Researcher: The antibody covers a patch of a bacterial protein-tyrosine-phosphatase where the N-terminal strand, its neighbouring strand, nearby loops and the end of the last helix come together.

The target sequence is: MIQVLFVCLGNICRSPMAEGIFQALLQAQKLHTVMSCDSAGTANYHPGMAPDHRTLKVLKSRGIHTAHRARQVLHSDFQTFDFMVAMDDSNHQHLQRMFQSANNPLSQIVRMIDFISPADNPQAHREIPDPYYGDLNDFEEVFALLSPGCQALLTHIQNPR

The starting design is: VH: EVQLQQSGAEIVRSGASVKLSCAASGFTITDYFMHWVKQRPEQGLEWIGWIEPESGDTAYAPKFQGKATMTADTSSNTAYLQLSRLTSEDTAVYFCNGRPPRPPPELIRYWGQGTTLTVSS VL: DVLMTQTPLSLPVSLGDQASISCRSSQSVNNLILKRNLEWYLQKPGQSPKLLIYKVSLRASGVPDRFSGSGSGTDFTLKISRVEAEDLGVYYCFQLGPDGFTFGGGTKLEIK

What are the comparisons based on?

Modeller: Structures and binding effects are all computed, with no experimental measurement behind them. Numbering runs sequentially along each chain, without an antibody scheme. Each design is made from the working design, the best so far, and compared with it.

Researcher: What does heavy E52D do in CDR-H2?

Modeller: Predicted affinity is essentially unchanged. The shorter acid keeps the hydrogen bond to target H32, so either length seems to serve. Heavy W50 gains contacts nearby, while light K55 loses its bond to the target T80 backbone. The starting design stays.

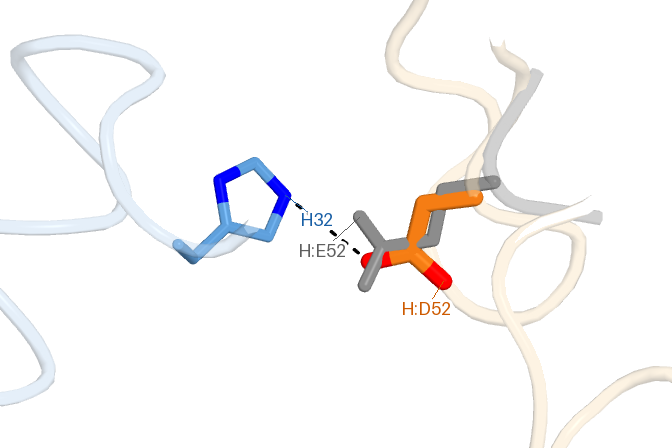
Heavy E52D beside target H32, with the old side chain gray, the new one orange and target residues blue. These views use one predicted model apiece and draw its polar contacts as dashes; the text goes by what most predictions agree on, which may be fewer bonds.

Researcher: And heavy F33I/R99Y?

Modeller: It ranks about level and is not kept. In CDR-H1, isoleucine retains the phenylalanine's contact with target T33 but not H32. In CDR-H3, tyrosine meets target M1, where arginine has no lasting partner.

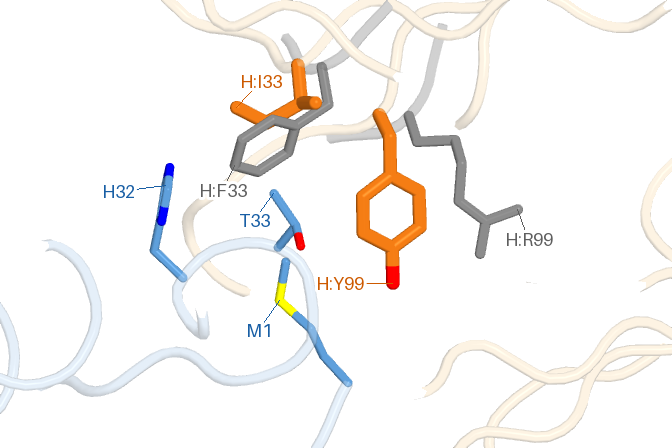
Heavy F33I/R99Y with target M1, H32 and T33.

Researcher: What about heavy R99Y with light R36K?

Modeller: There is no clear predicted gain or loss, so neither carries forward. The tyrosine again touches target M1. In CDR-L1, lysine reproduces arginine's packing against target I2 and salt bridge to D82, as suits another long, positive side chain.

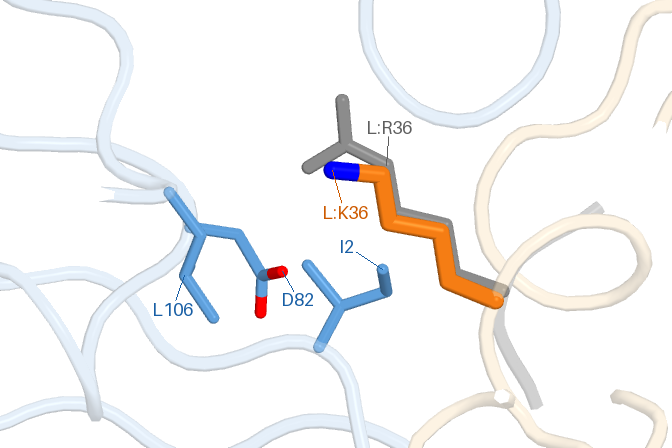
Light R36K with target I2, D82 and L106.

Researcher: How does heavy R99Y/P101K fare?

Modeller: It is predicted to improve binding and becomes the working design. Heavy Y99 now both rests against target M1 and hydrogen-bonds to its backbone. Heavy K101, like the proline, only grazes the target, but heavy F33 reaches target M1 and heavy P103 gains a backbone bond to target Q3. Removing a proline may let the loop settle differently, though neither substitution can take sole credit.

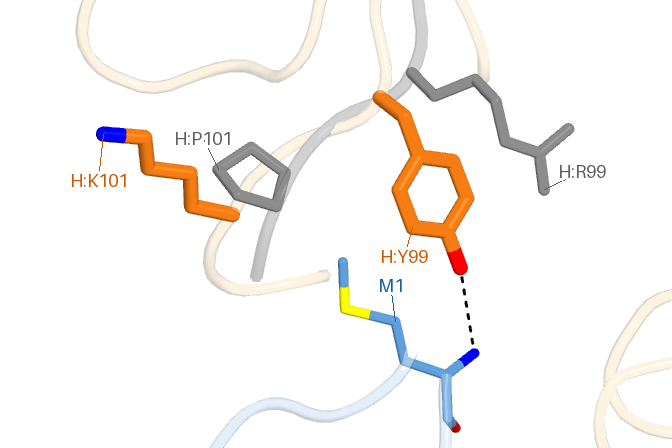
Heavy R99Y/P101K around target M1.

Researcher: What happens with heavy Y99P and light L32K?

Modeller: Predicted affinity decreases sharply, and the pair is dropped. Proline loses the tyrosine's hold on target M1. Light L32 nestles among target F83, I157 and P160, with a backbone bond to I157, whereas lysine only skims P160. A charge probably suits that hydrophobic patch poorly, but either loss could matter.

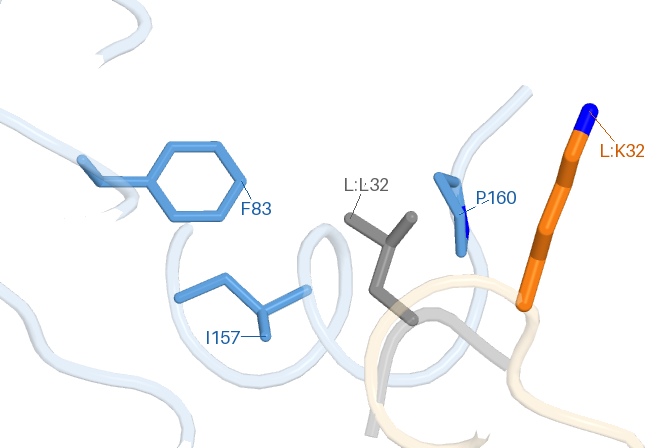
Light L32K with target F83, I157 and P160.

Researcher: And light L58F, in CDR-L2?

Modeller: The ranking hardly moves, and leucine stays. Both hydrophobic side chains lie against target L106, so the ring seems to add little. Heavy P103 loses contacts with target M1 and Q3 at no evident cost.

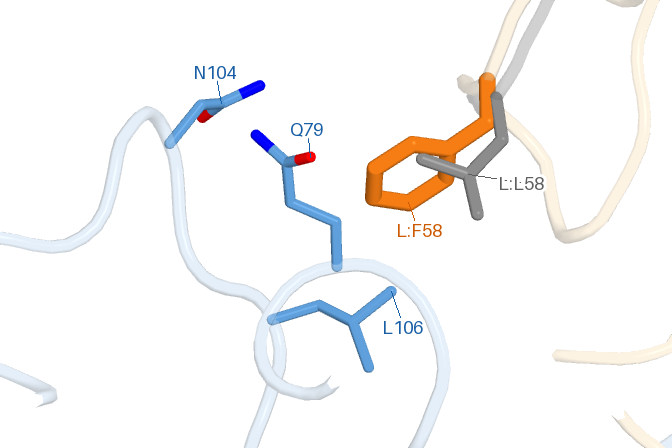
Light L58F near target Q79, N104 and L106.

Researcher: What comes of heavy K101Y?

Modeller: It ranks worse, so lysine remains. Neither residue does more than brush the target, which suggests an indirect effect. Heavy F33 loses target M1, and heavy R102 loses its bond to the target C37 backbone.

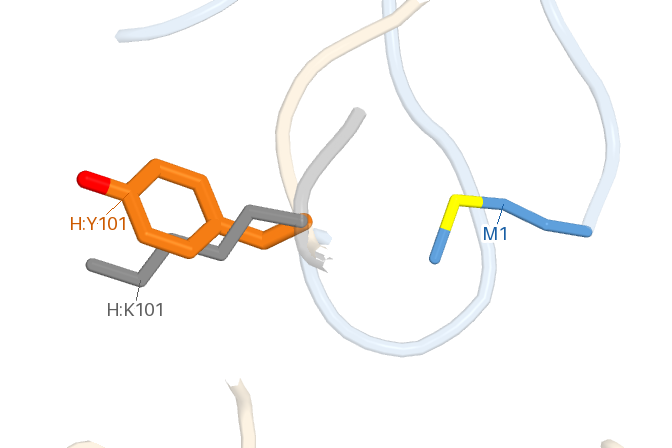
Heavy K101Y near target M1.

Researcher: How about heavy W50E with light N37Y?

Modeller: That brings a large predicted loss and is set aside. In the working design, heavy W50 leans on target T33, and light N37 hydrogen-bonds to the backbone of target M1, I2 and V34. An acid offers less packing surface, and tyrosine may crowd the asparagine's site. No reliable bound arrangement emerges, however, so these explanations are tentative.

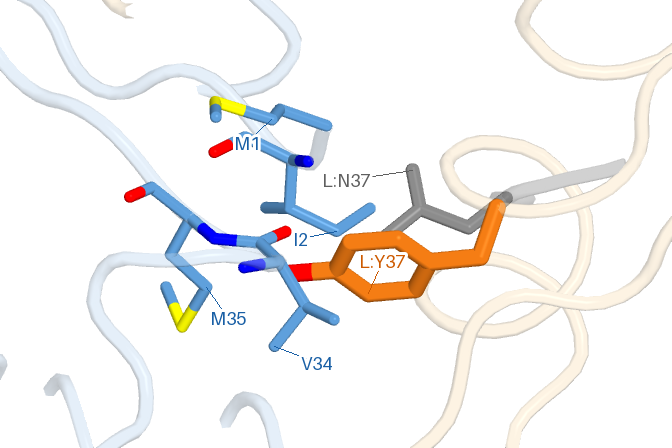
Light N37Y, with the variant laid onto the earlier design's pose, beside target M1, I2, V34 and M35.

Researcher: What does heavy P105G change?

Modeller: Predicted binding stays about the same, and proline is retained. Both residues make only glancing contact with target T80, so this position seems to contribute little directly. Light I33 also slips off target I2.

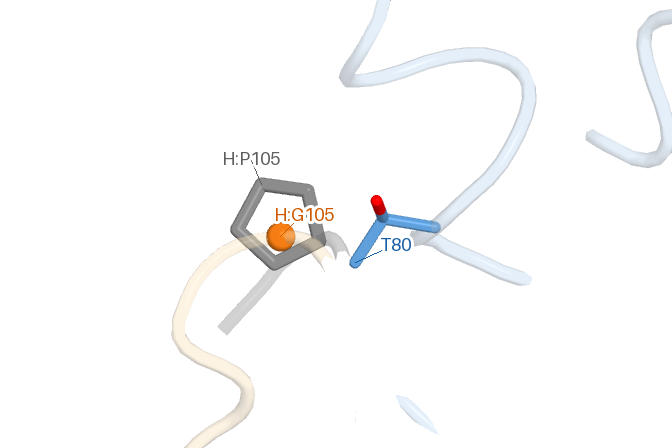
Heavy P105G beside target T80.

Researcher: And heavy F33N/K101I?

Modeller: It ranks far worse and is discarded. Small, polar asparagine gives up the phenylalanine's packing against target M1, H32 and T33, while isoleucine remains as peripheral as lysine. Heavy Y99 also loses its bond to target M1. Lost hydrophobic cover and a shifted loop are both plausible causes.

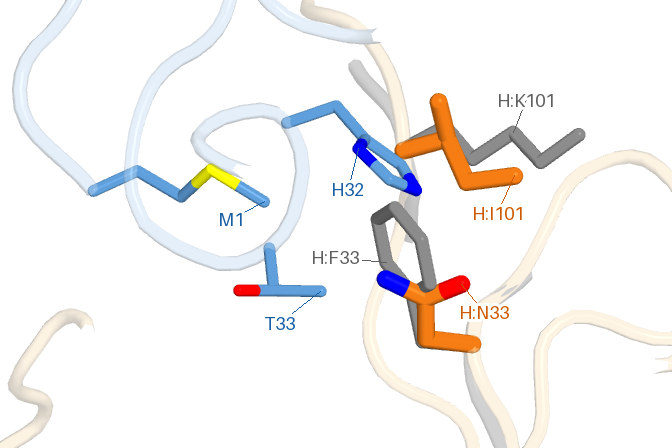
Heavy F33N/K101I with target M1, H32 and T33.

Researcher: What about heavy Y99L/R102I?

Modeller: The pair is predicted to impair binding and is not adopted. Leucine lacks tyrosine's hydroxyl and scarcely reaches target M1. Isoleucine cannot reproduce arginine's salt bridge to target E19 or its bond to the C37 backbone. The two effects cannot be separated here.

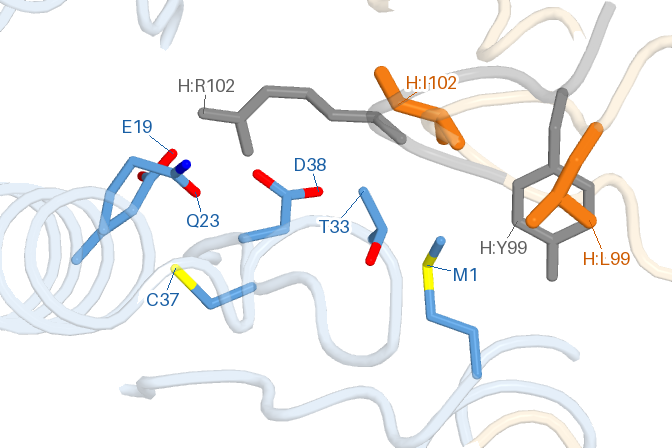
Heavy Y99L/R102I with target residues including M1, E19 and C37.

Researcher: How does heavy P104Q do?

Modeller: Predicted affinity increases, making this the working design. The proline has no persistent target contact, but glutamine makes a backbone hydrogen bond to target Q3, and heavy P103 settles against target S36, C37 and F81. Replacing proline frees a backbone NH and relaxes the loop, which may explain the fit. Heavy R102 loses its bonds to target E19 and C37, so those appear dispensable in this arrangement.

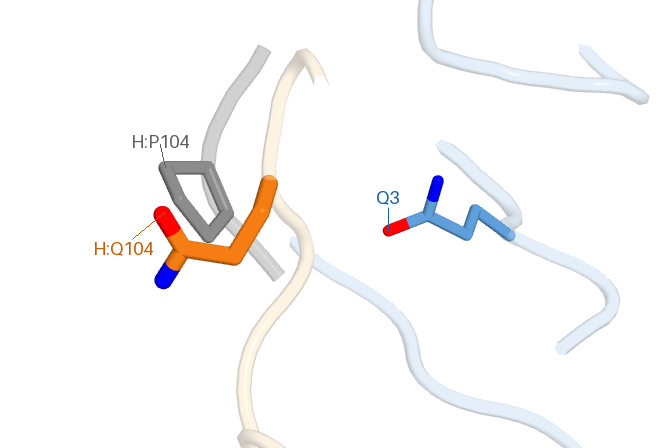
Heavy P104Q beside target Q3.

Researcher: And light N37K?

Modeller: This causes a large predicted loss, so asparagine stays. Its hydrogen bonds to the backbone of target M1 and V34 vanish, leaving lysine merely resting against V34. Light L32 also loses its bond to target I157. A compact amide appears to fit this exposed backbone in a way a long, charged side chain cannot.

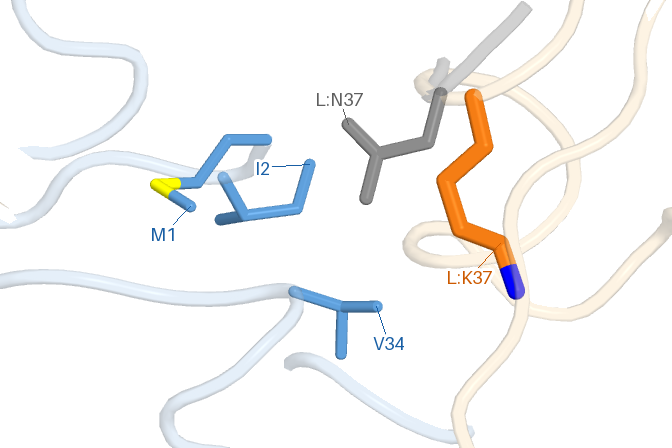
Light N37K with target M1, I2 and V34.

Researcher: What happens with heavy F33I/E52D?

Modeller: It ranks better and becomes the working design. Isoleucine keeps the contact with target T33 but not H32, while aspartate keeps the hydrogen bond to H32. Heavy W50 and D57 now lie against target K30, so smaller side chains may let CDR-H2 sit closer. Each substitution appears earlier in a design with no clear effect, so the gain may depend on their pairing or on the altered CDR-H3.

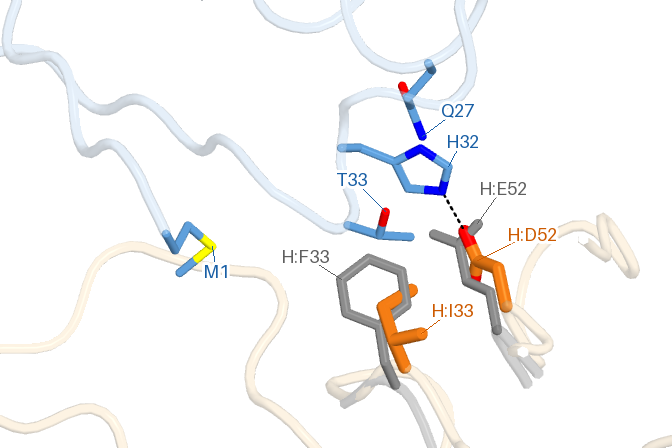
Heavy F33I/E52D with target M1, Q27, H32 and T33.

Researcher: What of heavy Y99W/P103M?

Modeller: Predicted affinity decreases steeply, and both are left behind. Tryptophan loses the tyrosine's contacts with target M1. Methionine touches M1 but abandons the proline's seat on target S36, C37 and F81. Heavy Q104 and L107 also lose target Q3, suggesting that the larger residues displace the loop.

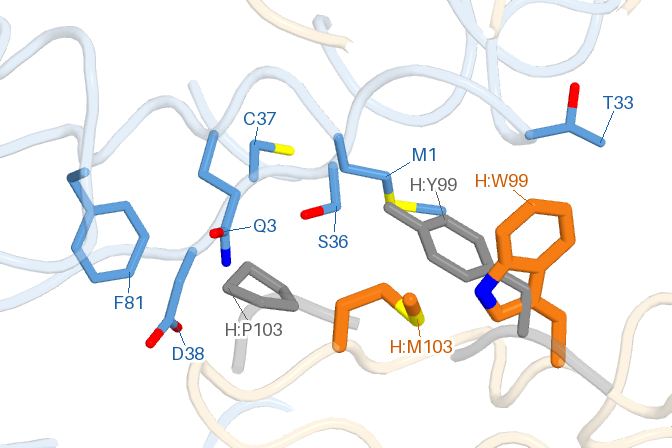
Heavy Y99W/P103M with target residues including M1, Q3, S36, C37 and F81.

Researcher: And heavy R102S/L107Y?

Modeller: It ranks worse, leaving the working design in place. Serine, like arginine at this stage, hardly engages the target. Tyrosine swaps leucine's packing against target M1 and Q3 for a hydrogen bond to the M1 backbone, and heavy Q104 loses its bond to target Q3. The new bond may not repay the lost fit.

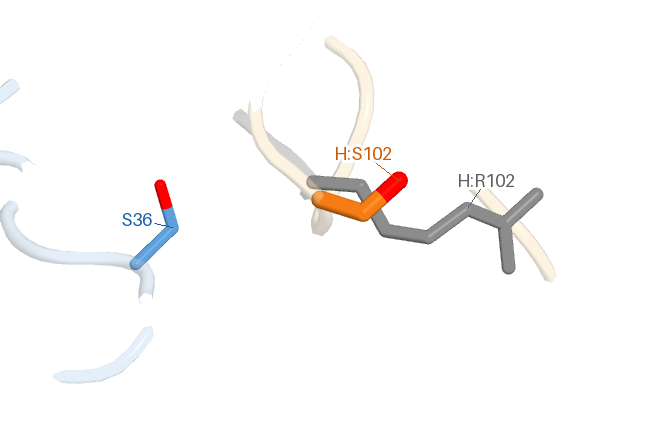
Heavy R102S beside target S36.

Researcher: How does light L32R with light F101Y fare?

Modeller: The result is a predicted loss, and neither is kept. Arginine leaves the leucine's hydrophobic patch and backbone bond, only brushing target Q158. In CDR-L3, tyrosine keeps the contact with target V34 and hydrogen-bonds to T33. The vacated patch is the likelier cause, though the substitutions are not separated.

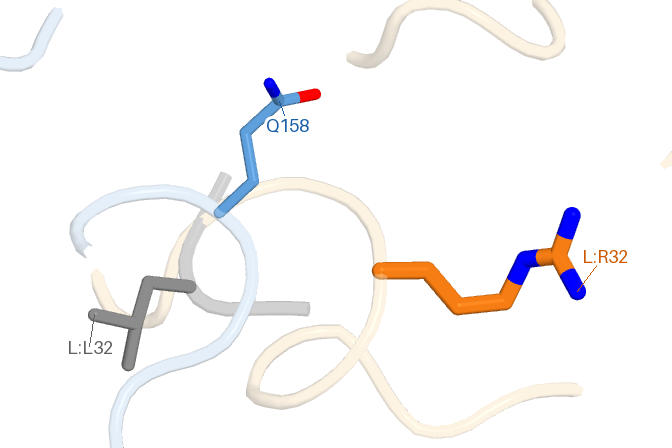
Light L32R near target Q158, with the old binder laid onto the new pose.

Researcher: Which design is best overall?

Modeller: The one carrying heavy F33I/E52D/R99Y/P101K/P104Q, with the light chain unchanged. It ranks far better than the start, and its interface is predicted with confidence.

Its sequence is: VH: EVQLQQSGAEIVRSGASVKLSCAASGFTITDYIMHWVKQRPEQGLEWIGWIDPESGDTAYAPKFQGKATMTADTSSNTAYLQLSRLTSEDTAVYFCNGYPKRPQPELIRYWGQGTTLTVSS VL: DVLMTQTPLSLPVSLGDQASISCRSSQSVNNLILKRNLEWYLQKPGQSPKLLIYKVSLRASGVPDRFSGSGSGTDFTLKISRVEAEDLGVYYCFQLGPDGFTFGGGTKLEIK

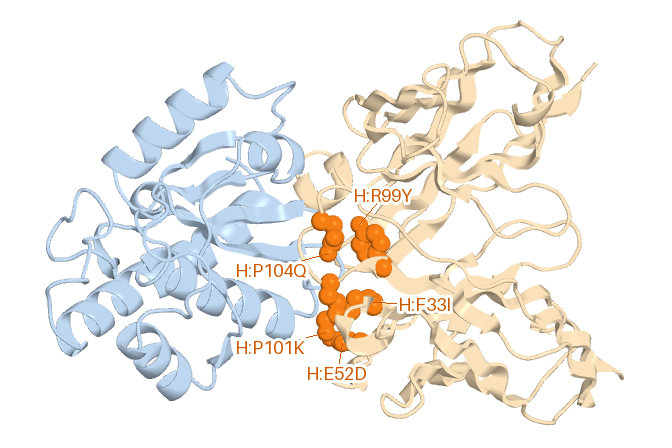
The final complex, with the target pale blue, the binder pale orange and side chains that differ from the start as orange spheres.

Researcher: So what does this target want from a binder?

Modeller: The predictions favor close packing and backbone hydrogen bonds around its N-terminus. That means a small amide at light 37, tyrosine at heavy 99, and a CDR-H3 that seats heavy P103 on target S36, C37 and F81, with heavy Q104 and L107 reaching target Q3.

Around that core, they favor leucine at light 32 for target F83, I157 and P160, and positive side chains at light 36 and 55 for target D82. The target's K30 to V34 loop is matched by a hydrophobic residue at heavy 33, aromatic rings at heavy 50 and light 101, and an acid at heavy 52, best as aspartate alongside heavy I33.

They argue most directly against lysine at light 37 and tyrosine at heavy 101. Charges at light 32, asparagine at heavy 33, and replacements for heavy W50, Y99, P103 or L107 also look unfavorable, though that evidence comes only from paired substitutions.